# Mutating a minibinder against a bacterial NifU domain

The target was a bacterial NifU N-terminal domain-containing protein, from the NIF system for iron-sulfur cluster assembly. The site lay mainly across its β-strands and a neighbouring loop, facing an 80-residue minibinder. Every structure and effect on binding described here was computed, not measured.

Target sequence: MDLYSDSILDHYKHPHHSGVLKKYSGRAVEYNPLCGDTIQADILMDQKGKIKDIGFIGSGCAISQAAMSLLSDWLIGKTSSEIQAWNTEDMIGLLHVPISQGRSTCATLGLAAVKHAVNKRA

Starting binder: SKNEGKTLVINVIEDYEGILYLIIFIVKDGKAELLYVSKETNKDNPKDLKKMKRRIKKAIKEAKKEKLKVIVKDPFGVLQ

Computed backbone of the complex, before any changes:
């Protein structure tokens, strides 16, 4: 029937935290040279080292955009350590649908951008 | 050379609300380094689009001087 859950389609059509932050603690870009997908992630950390706000913009497939929206909800309140501990399986599990091996990069590009942004604190 | 294996990517991206951004970054060995992010660009404002077009042209010209490979991703036709 449908290959995507209603949650993924809703996050693609109504992405959470789309945009660029005016104030940010870290900012990074990730790029997939095979397909040309780009994601920039902005993060704002509070004084306790937890994500207070996030913004991202990107070009890419529905999977990568929905993944970023779902990830952004999870990120609020998380520490750098919690973020760095997340792996590909955790990110794919957040989607609640099967992701082919060829789509794994699409699903995880945003997580890579956030990890880099956390490491590039201003 | 110092720019061997580097590619400049010039990417026009739209957010959910239809706001355009210009992102410019260098890719080397599969790693990307962000160089520039524009202010919000309203695609219905000709002055905003003209400013973005000038910035894209400037980036291409500078990349030529530095002998960088260039990829321009402009699905909205800002450069045209």
């Amino acid at each position: 029937m449908d290959l995507y859950s209603d949650s993924i389609l809703d996050h693609y059509k109504h992405p959470h935290h789309s945009g660029v932050l005016k104030k940010y603690s870290g900012r990074a870009v990730e790029y997939n040279p095979l397909c040309g997908d780009t994601i920039q992630a902005d993060i704002l950390m509070d004084q306790k080292g937890k994500i207070k706000d996030i913004g991202f913009i990107g070009s890419g497939c529905a999977i990568s955009q929905a993944a970023m929206s779902l990830l952004s909800d999870w990120l609020i309140g998380k520490t750098s350590s919690e973020i760095q501990a997340w792996n590909t399986e955790d990110m794919i599990g957040l989607l609640h649908v099967p992701i082919s091996q060829g789509r794994s990069t699409c699903a995880t590009l945003g997580l890579a951008a956030v990890k880099h942004a956390v490491n590039k604190r201003a | 050379s110092k720019n061997e294996g580097k590619t400049l990517v010039i990417n026009v991206i739209e957010d959910y609300e239809g706001i355009l951004y210009l992102i410019i970054f260098i890719v080397k060995d599969g790693k990307a380094e962000l160089l520039y992010v524009s202010k919000e660009t309203n695609k219905d404002n000709p002055k905003d689009l003209k400013k973005m077009k000038r910035r894209i042209k400037k980036a291409i010209k500078e990349a030529k001087k530095e002998k960088l490979k260039v990829i321009v991703k402009d699905p909205f036709g800002v450069l045209q």

Each design added mutations to the current lead, initially the starting binder. Mutated positions always belong to the binder.

## F to V at position 25, L to Q at position 34

F25, on the binder's second strand, lay against target V29, Y31 and T38; L34, on its third, met target R27 and V29. With these mutations, predicted engagement was severely impaired. Both new residues reached only target V29, suggesting that a smaller side chain and a more polar one left this patch poorly covered.

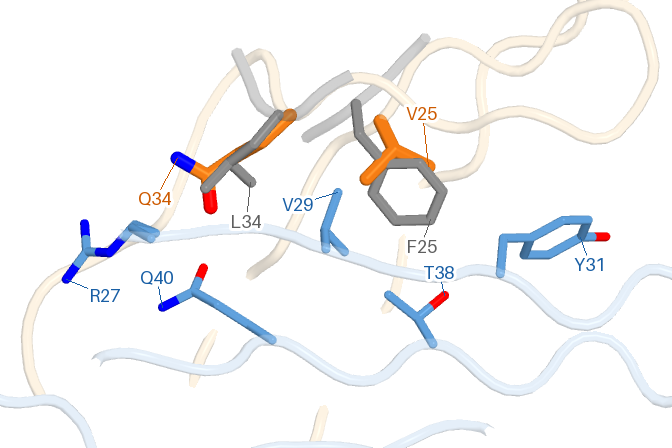
F25V and L34Q beside target R27, V29, Y31 and T38, with old side chains gray, new ones orange and target residues blue. Each close-up shows one of several predicted models, with close polar atoms joined by dashes; a bond that most other predictions lack is treated as absent in the text.

## I to V at position 13, V to T at position 37

First-strand I13 touched target T38, I57 and G58, while third-strand V37 touched target R27. The modelled complex appeared more stable, and this design became the current lead. V13 gave up target T38, while T37 kept R27 and hydrogen-bonded to target Q40. Threonine adds a hydroxyl to a valine-like shape, plausibly suiting this polar spot, though either mutation could explain the gain.

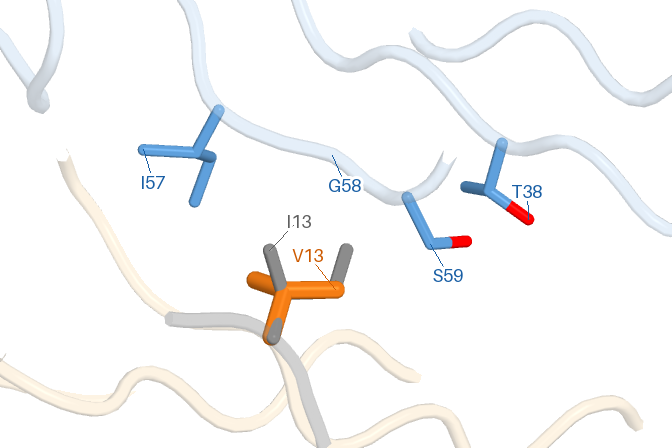
I13V near target T38, I57, G58 and S59.

## S to N at position 1, E to P at position 40

Neither loop residue had a lasting target contact. Predicted binding stayed about level, and the lead was kept. The replacements also remained off the interface, probably explaining the indifference.

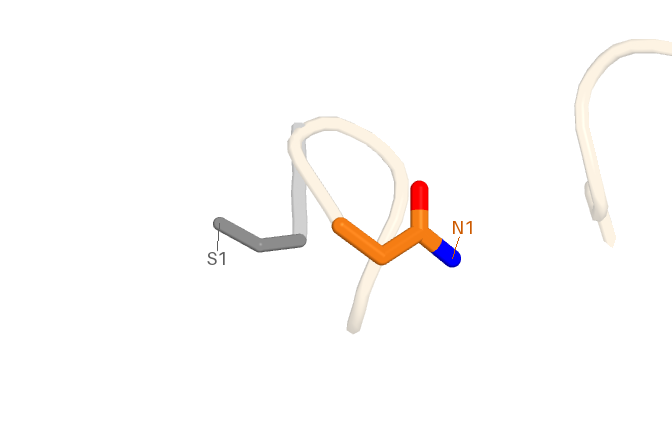
S1N, with no target residue close enough to draw.

## L to M at position 34, T to N at position 37

L34 rested on target R27 and V29; T37 touched target R27 and hydrogen-bonded to Q40. The swaps gave a much weaker predicted binder. M34 extended to target Q40, while N37 kept the hydrogen bond but lost R27. Side-chain shape may therefore matter alongside hydrogen bonding.

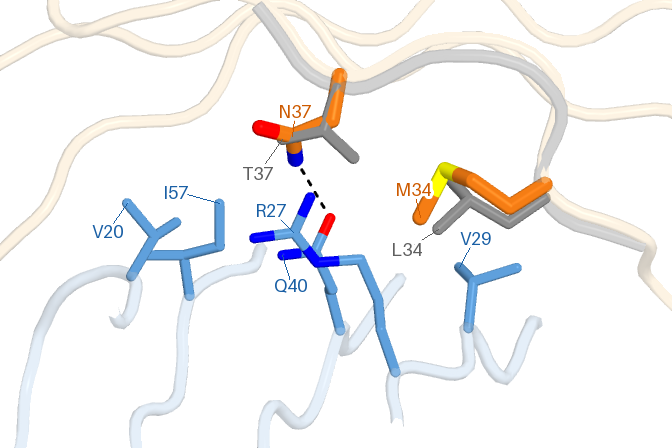
L34M and T37N beside target R27, V29 and Q40.

## N to K at position 11, Y to G at 16, Y to N at 21, N to D at 45

N11 hydrogen-bonded to target T38. Loop residue Y16 touched target H14 and P15, hydrogen-bonding to H14 and, through backbone, to S18. Y21 met target V20 and I57; N45 had no steady partner.

This variant was predicted to bind better and became the current lead, carrying all four mutations forward. K11 hydrogen-bonded to target T38, S59 and the G36 backbone, which binder K73 stopped bonding to. G16 kept only the backbone bond, N21 kept target I57, and D45 stayed clear. Binder D15 settled against target S18 and G19. Lysine's reach or glycine's flexibility may have helped, but neither was tested alone.

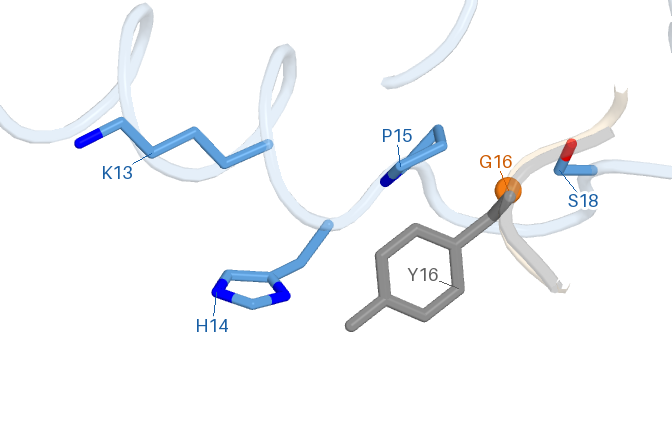
Y16G beside target K13, H14, P15 and S18.

## V to Y at position 9, L to Y at position 34

V9 grazed target Y31, and L34 contacted target R27 and V29. Engagement was predicted to be impaired. Y9 hydrogen-bonded to target Y31 and Y34 to target R27, so the contacts alone did not explain the decline.

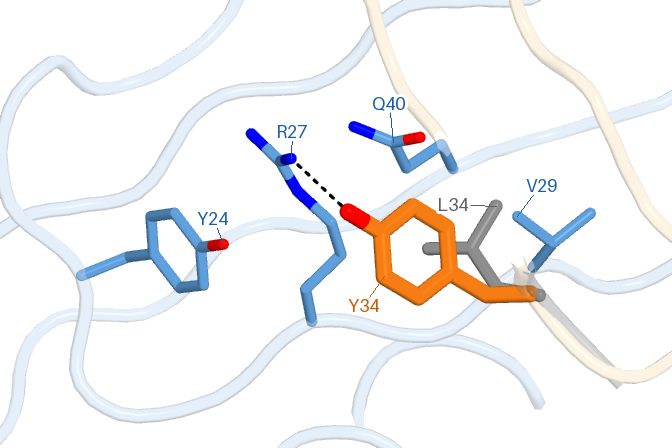
L34Y among target Y24, R27, V29 and Q40.

## K to H at position 11, A to S at position 32

K11 bonded to target G36, T38 and S59; third-strand A32 sat against target V29. The modelled complex appeared about as stable as the current lead, which stayed. H11 retained only target T38, and S32 kept V29. Lysine's additional bonds thus seemed dispensable, and serine small enough to fit.

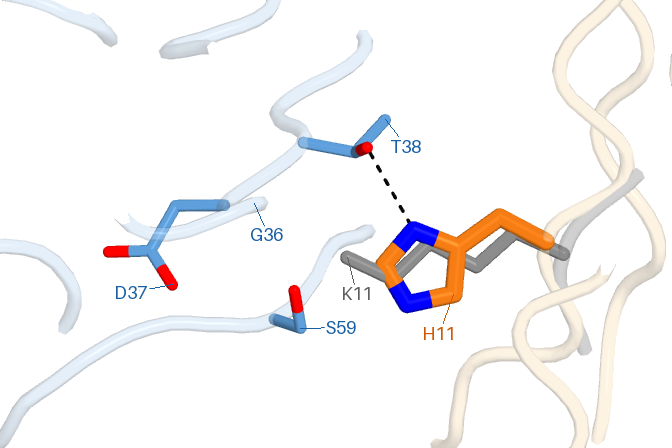
K11H beside target G36, D37, T38 and S59.

## E to S at position 14, A to E at position 32

E14 brushed target G58, and A32 touched target V29. Predicted binding fell sharply. S14 still brushed G58, but E32 met target Y31 and lay near the like-charged target E30. The binder shifted, losing target S18 and G19, perhaps through repulsion or crowding.

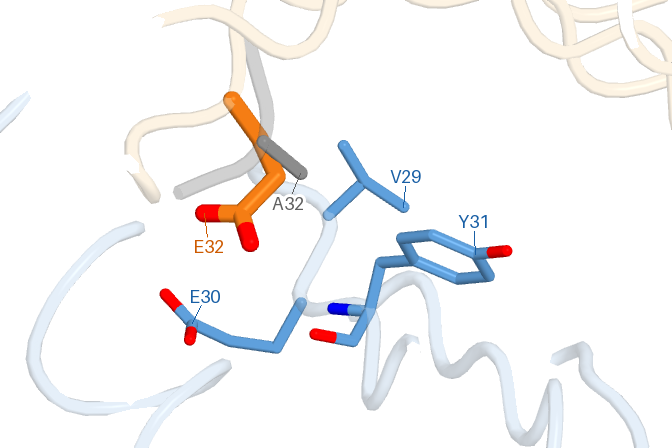
A32E near target V29, E30 and Y31.

## G to K at position 16, N to V at 21, F to H at 25, V to E at 27

G16 made the backbone bond to target S18, N21 touched target I57, F25 covered target V29, Y31 and T38, and V27 met target Y31. The result was a far weaker predicted binder. None of the replacements held a steady contact. Polar side chains at 25 and 27 probably suited the hydrophobic patch poorly.

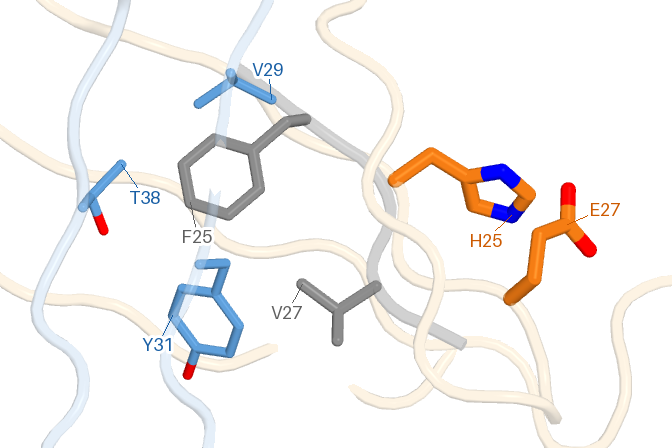
F25H and V27E with target V29, Y31 and T38.

## I to F at position 23, F to G at 25, A to E at 32, E to A at 33

Second-strand I23 leaned on target I57, F25 on target V29, Y31 and T38, and A32 on V29; E33 skimmed target V29 and K120. This variant was predicted to bind far worse, and could not be placed reliably. Removing the ring at 25 and introducing charge at 32 were both plausible causes.

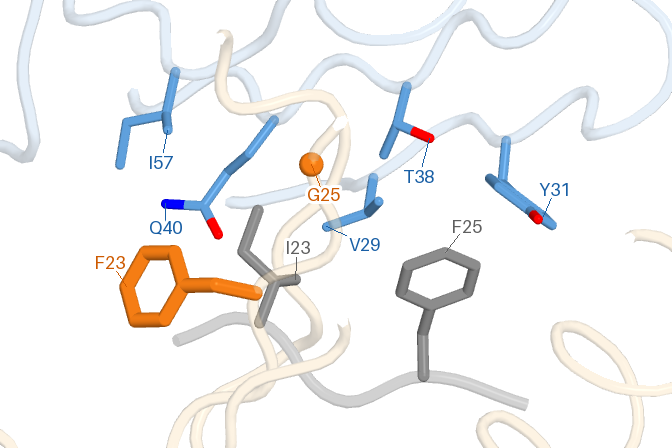
I23F and F25G with target V29, Y31, T38 and I57.

## D to E at position 15, L to I at position 34

D15 lay against target S18 and G19, and L34 against target R27 and V29. Predicted engagement was badly impaired. I34 added target A28 and Q40, while E15 traded target S18 for I57, and binder G16 lost its backbone bond. The longer acid may have displaced the binder's loop; even conservative swaps can alter geometry.

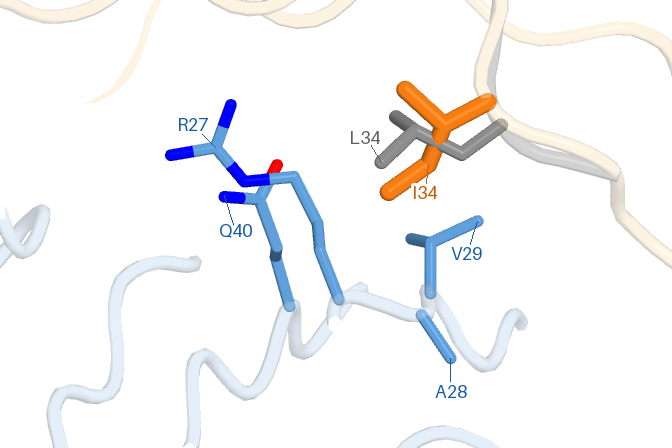
L34I beside target R27, A28, V29 and Q40.

## I to E at position 23, F to M at position 25

I23 touched target I57, and F25 spanned target V29, Y31 and T38. The modelled complex appeared much less stable, with no dependable arrangement. Burying a carboxylate against isoleucine is usually costly, and methionine may not have replaced the flat ring.

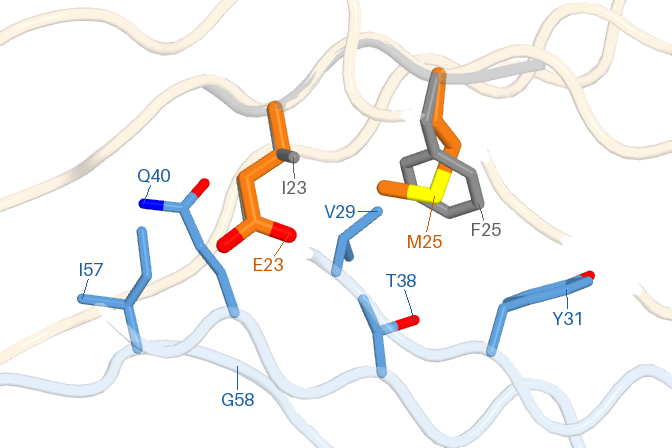
I23E and F25M, overlaid on the current lead's pose, near target V29, Y31, T38 and I57.

## V to S at position 13, D to Q at 15, I to W at 23, F to T at 25

V13 met target I57 and G58, D15 target S18 and G19, I23 target I57, and F25 target V29, Y31 and T38. Predicted binding dropped steeply. The binder docked differently: S13 touched target S59, Q15 disengaged, W23 covered target I57 through S59, and T25 hydrogen-bonded to target T38. Redistributing bulk probably spoiled the original fit.

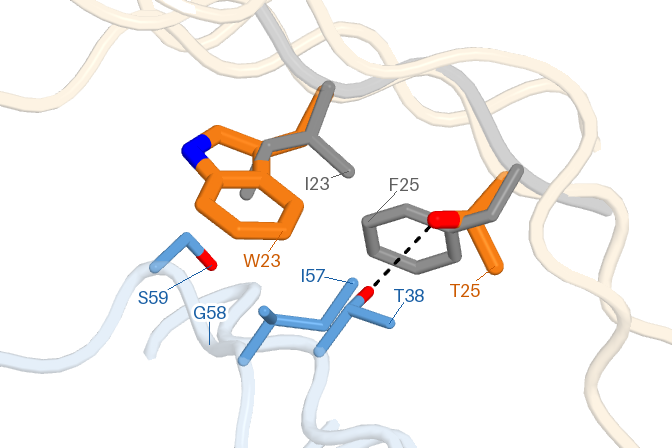
I23W and F25T, with the two binders superimposed, near target T38, I57, G58 and S59.

## A to G at position 32, E to L at position 33

A32 rested on target V29, while E33 only grazed target V29 and K120. The swaps yielded a weaker predicted binder. L33 remained peripheral, and G32 merely brushed target V29 and H116. Glycine may have cost both packing and strand stability.

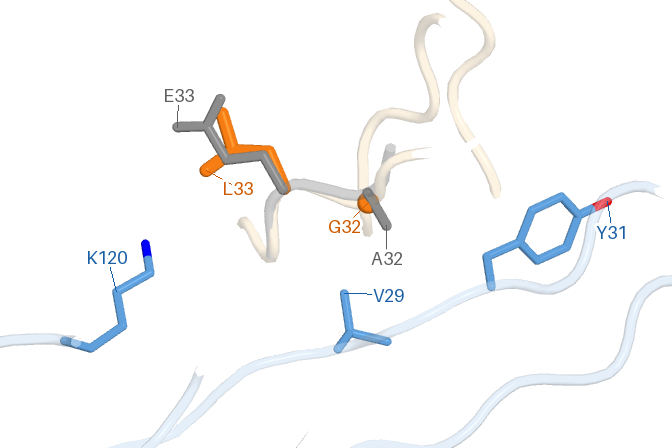
A32G and E33L near target V29, Y31 and K120.

## K to E at position 11, V to S at 13, I to V at 23, A to L at 32

K11 bonded to target G36, T38 and S59; V13 touched target I57 and G58, I23 target I57, and A32 target V29. This design was a far worse predicted binder, and its placement was uncertain. Reduced hydrophobic cover over target I57, charge reversal at 11 or crowding at 32 could each have contributed.

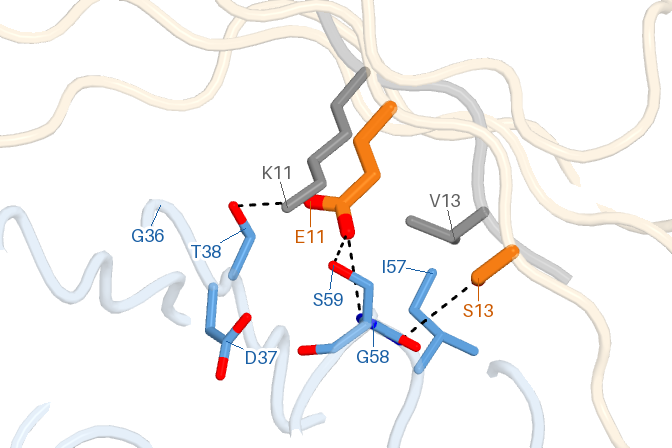
K11E and V13S with target G36, D37, T38, I57 and S59.

## D to M at position 15, N to D at position 21

D15 contacted target S18 and G19, and N21 target I57. Engagement was predicted to be greatly impaired. D21 kept its contact, but M15 moved to target I57 and G58. Binder V13 lost target I57 and G16 lost its backbone bond, again suggesting that a longer residue at 15 unsettled the loop.

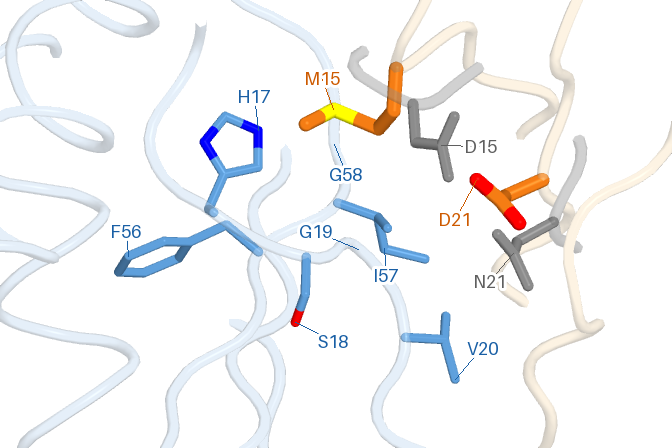
D15M and N21D near target S18, G19, I57 and G58.

## I to R at position 23, A to V at position 32

I23 sat against target I57, and A32 against target V29. The modelled complex appeared far less stable and had no trustworthy pose. A long charged side chain and a branched one may each have fitted their spaces poorly.

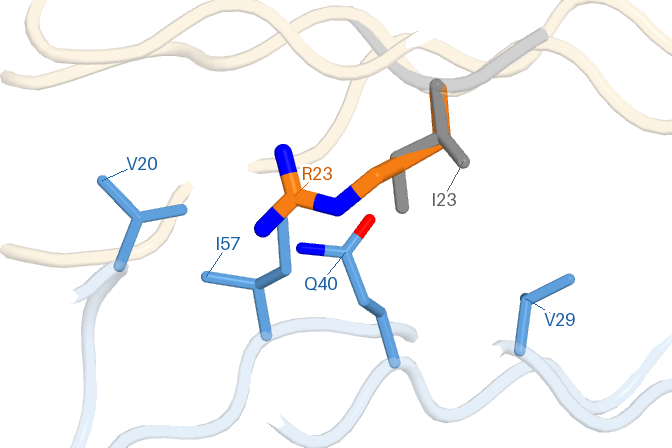
I23R, overlaid on the current lead's pose, among target V20, V29, Q40 and I57.

## I to W at position 23, L to E at position 34

I23 met target I57, and L34 met target R27 and V29. Predicted binding declined heavily, with no reliable docking. Glutamate might have paired with target R27, but tryptophan's bulk or the loss of leucine's packing presumably outweighed any attraction.

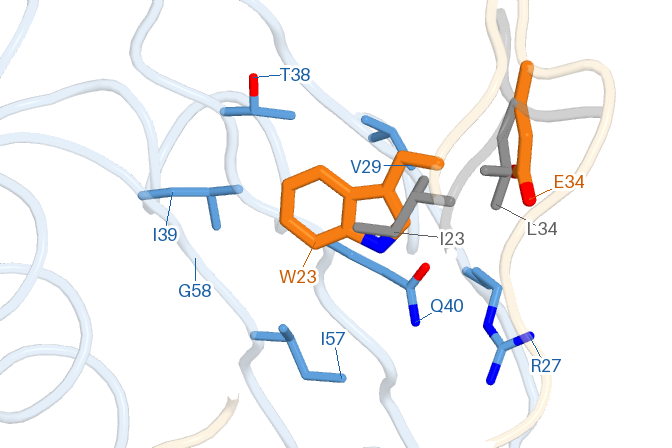
I23W and L34E with target R27, V29, Q40 and I57.

## The final design

The best design was the fifth, combining its mutations at 11, 16, 21 and 45 with the earlier ones at 13 and 37. It was predicted to bind far better than the start, with a confidently modelled interface.

Final binder: SKNEGKTLVIKVVEDGEGILNLIIFIVKDGKAELLYTSKETNKDDPKDLKKMKRRIKKAIKEAKKEKLKVIVKDPFGVLQ

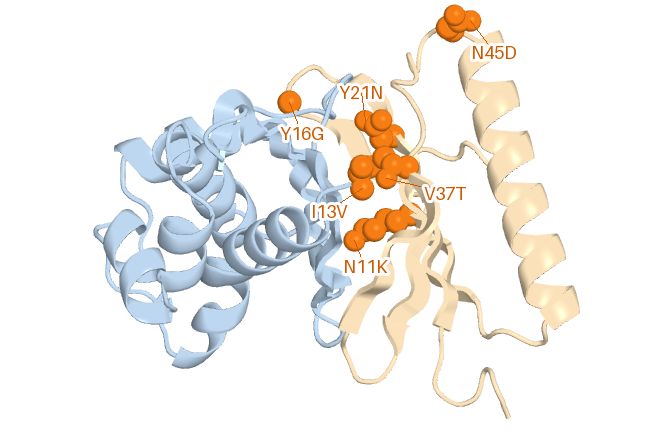
The final complex, with the target pale blue, the binder pale orange and side chains differing from the start as orange spheres.

## What this target wants

The predictions favored a hydrophobic sheet face: binder V13 and I23 over target I57, and F25, V27 and L34 across target V29 and Y31. Every design replacing I23, F25 or L34 fared worse, although each also changed something else.

Around that core, they favored a small alanine or serine at 32, lysine or histidine at 11 bonding to target T38, and threonine at 37 bonding to target Q40. Short D15 and G16 suited the target's S18 loop, and asparagine served at 21. They disfavored charge in the core, bulk or glycine at 32, and longer side chains at 15. Additional contacts alone did not ensure better predicted binding.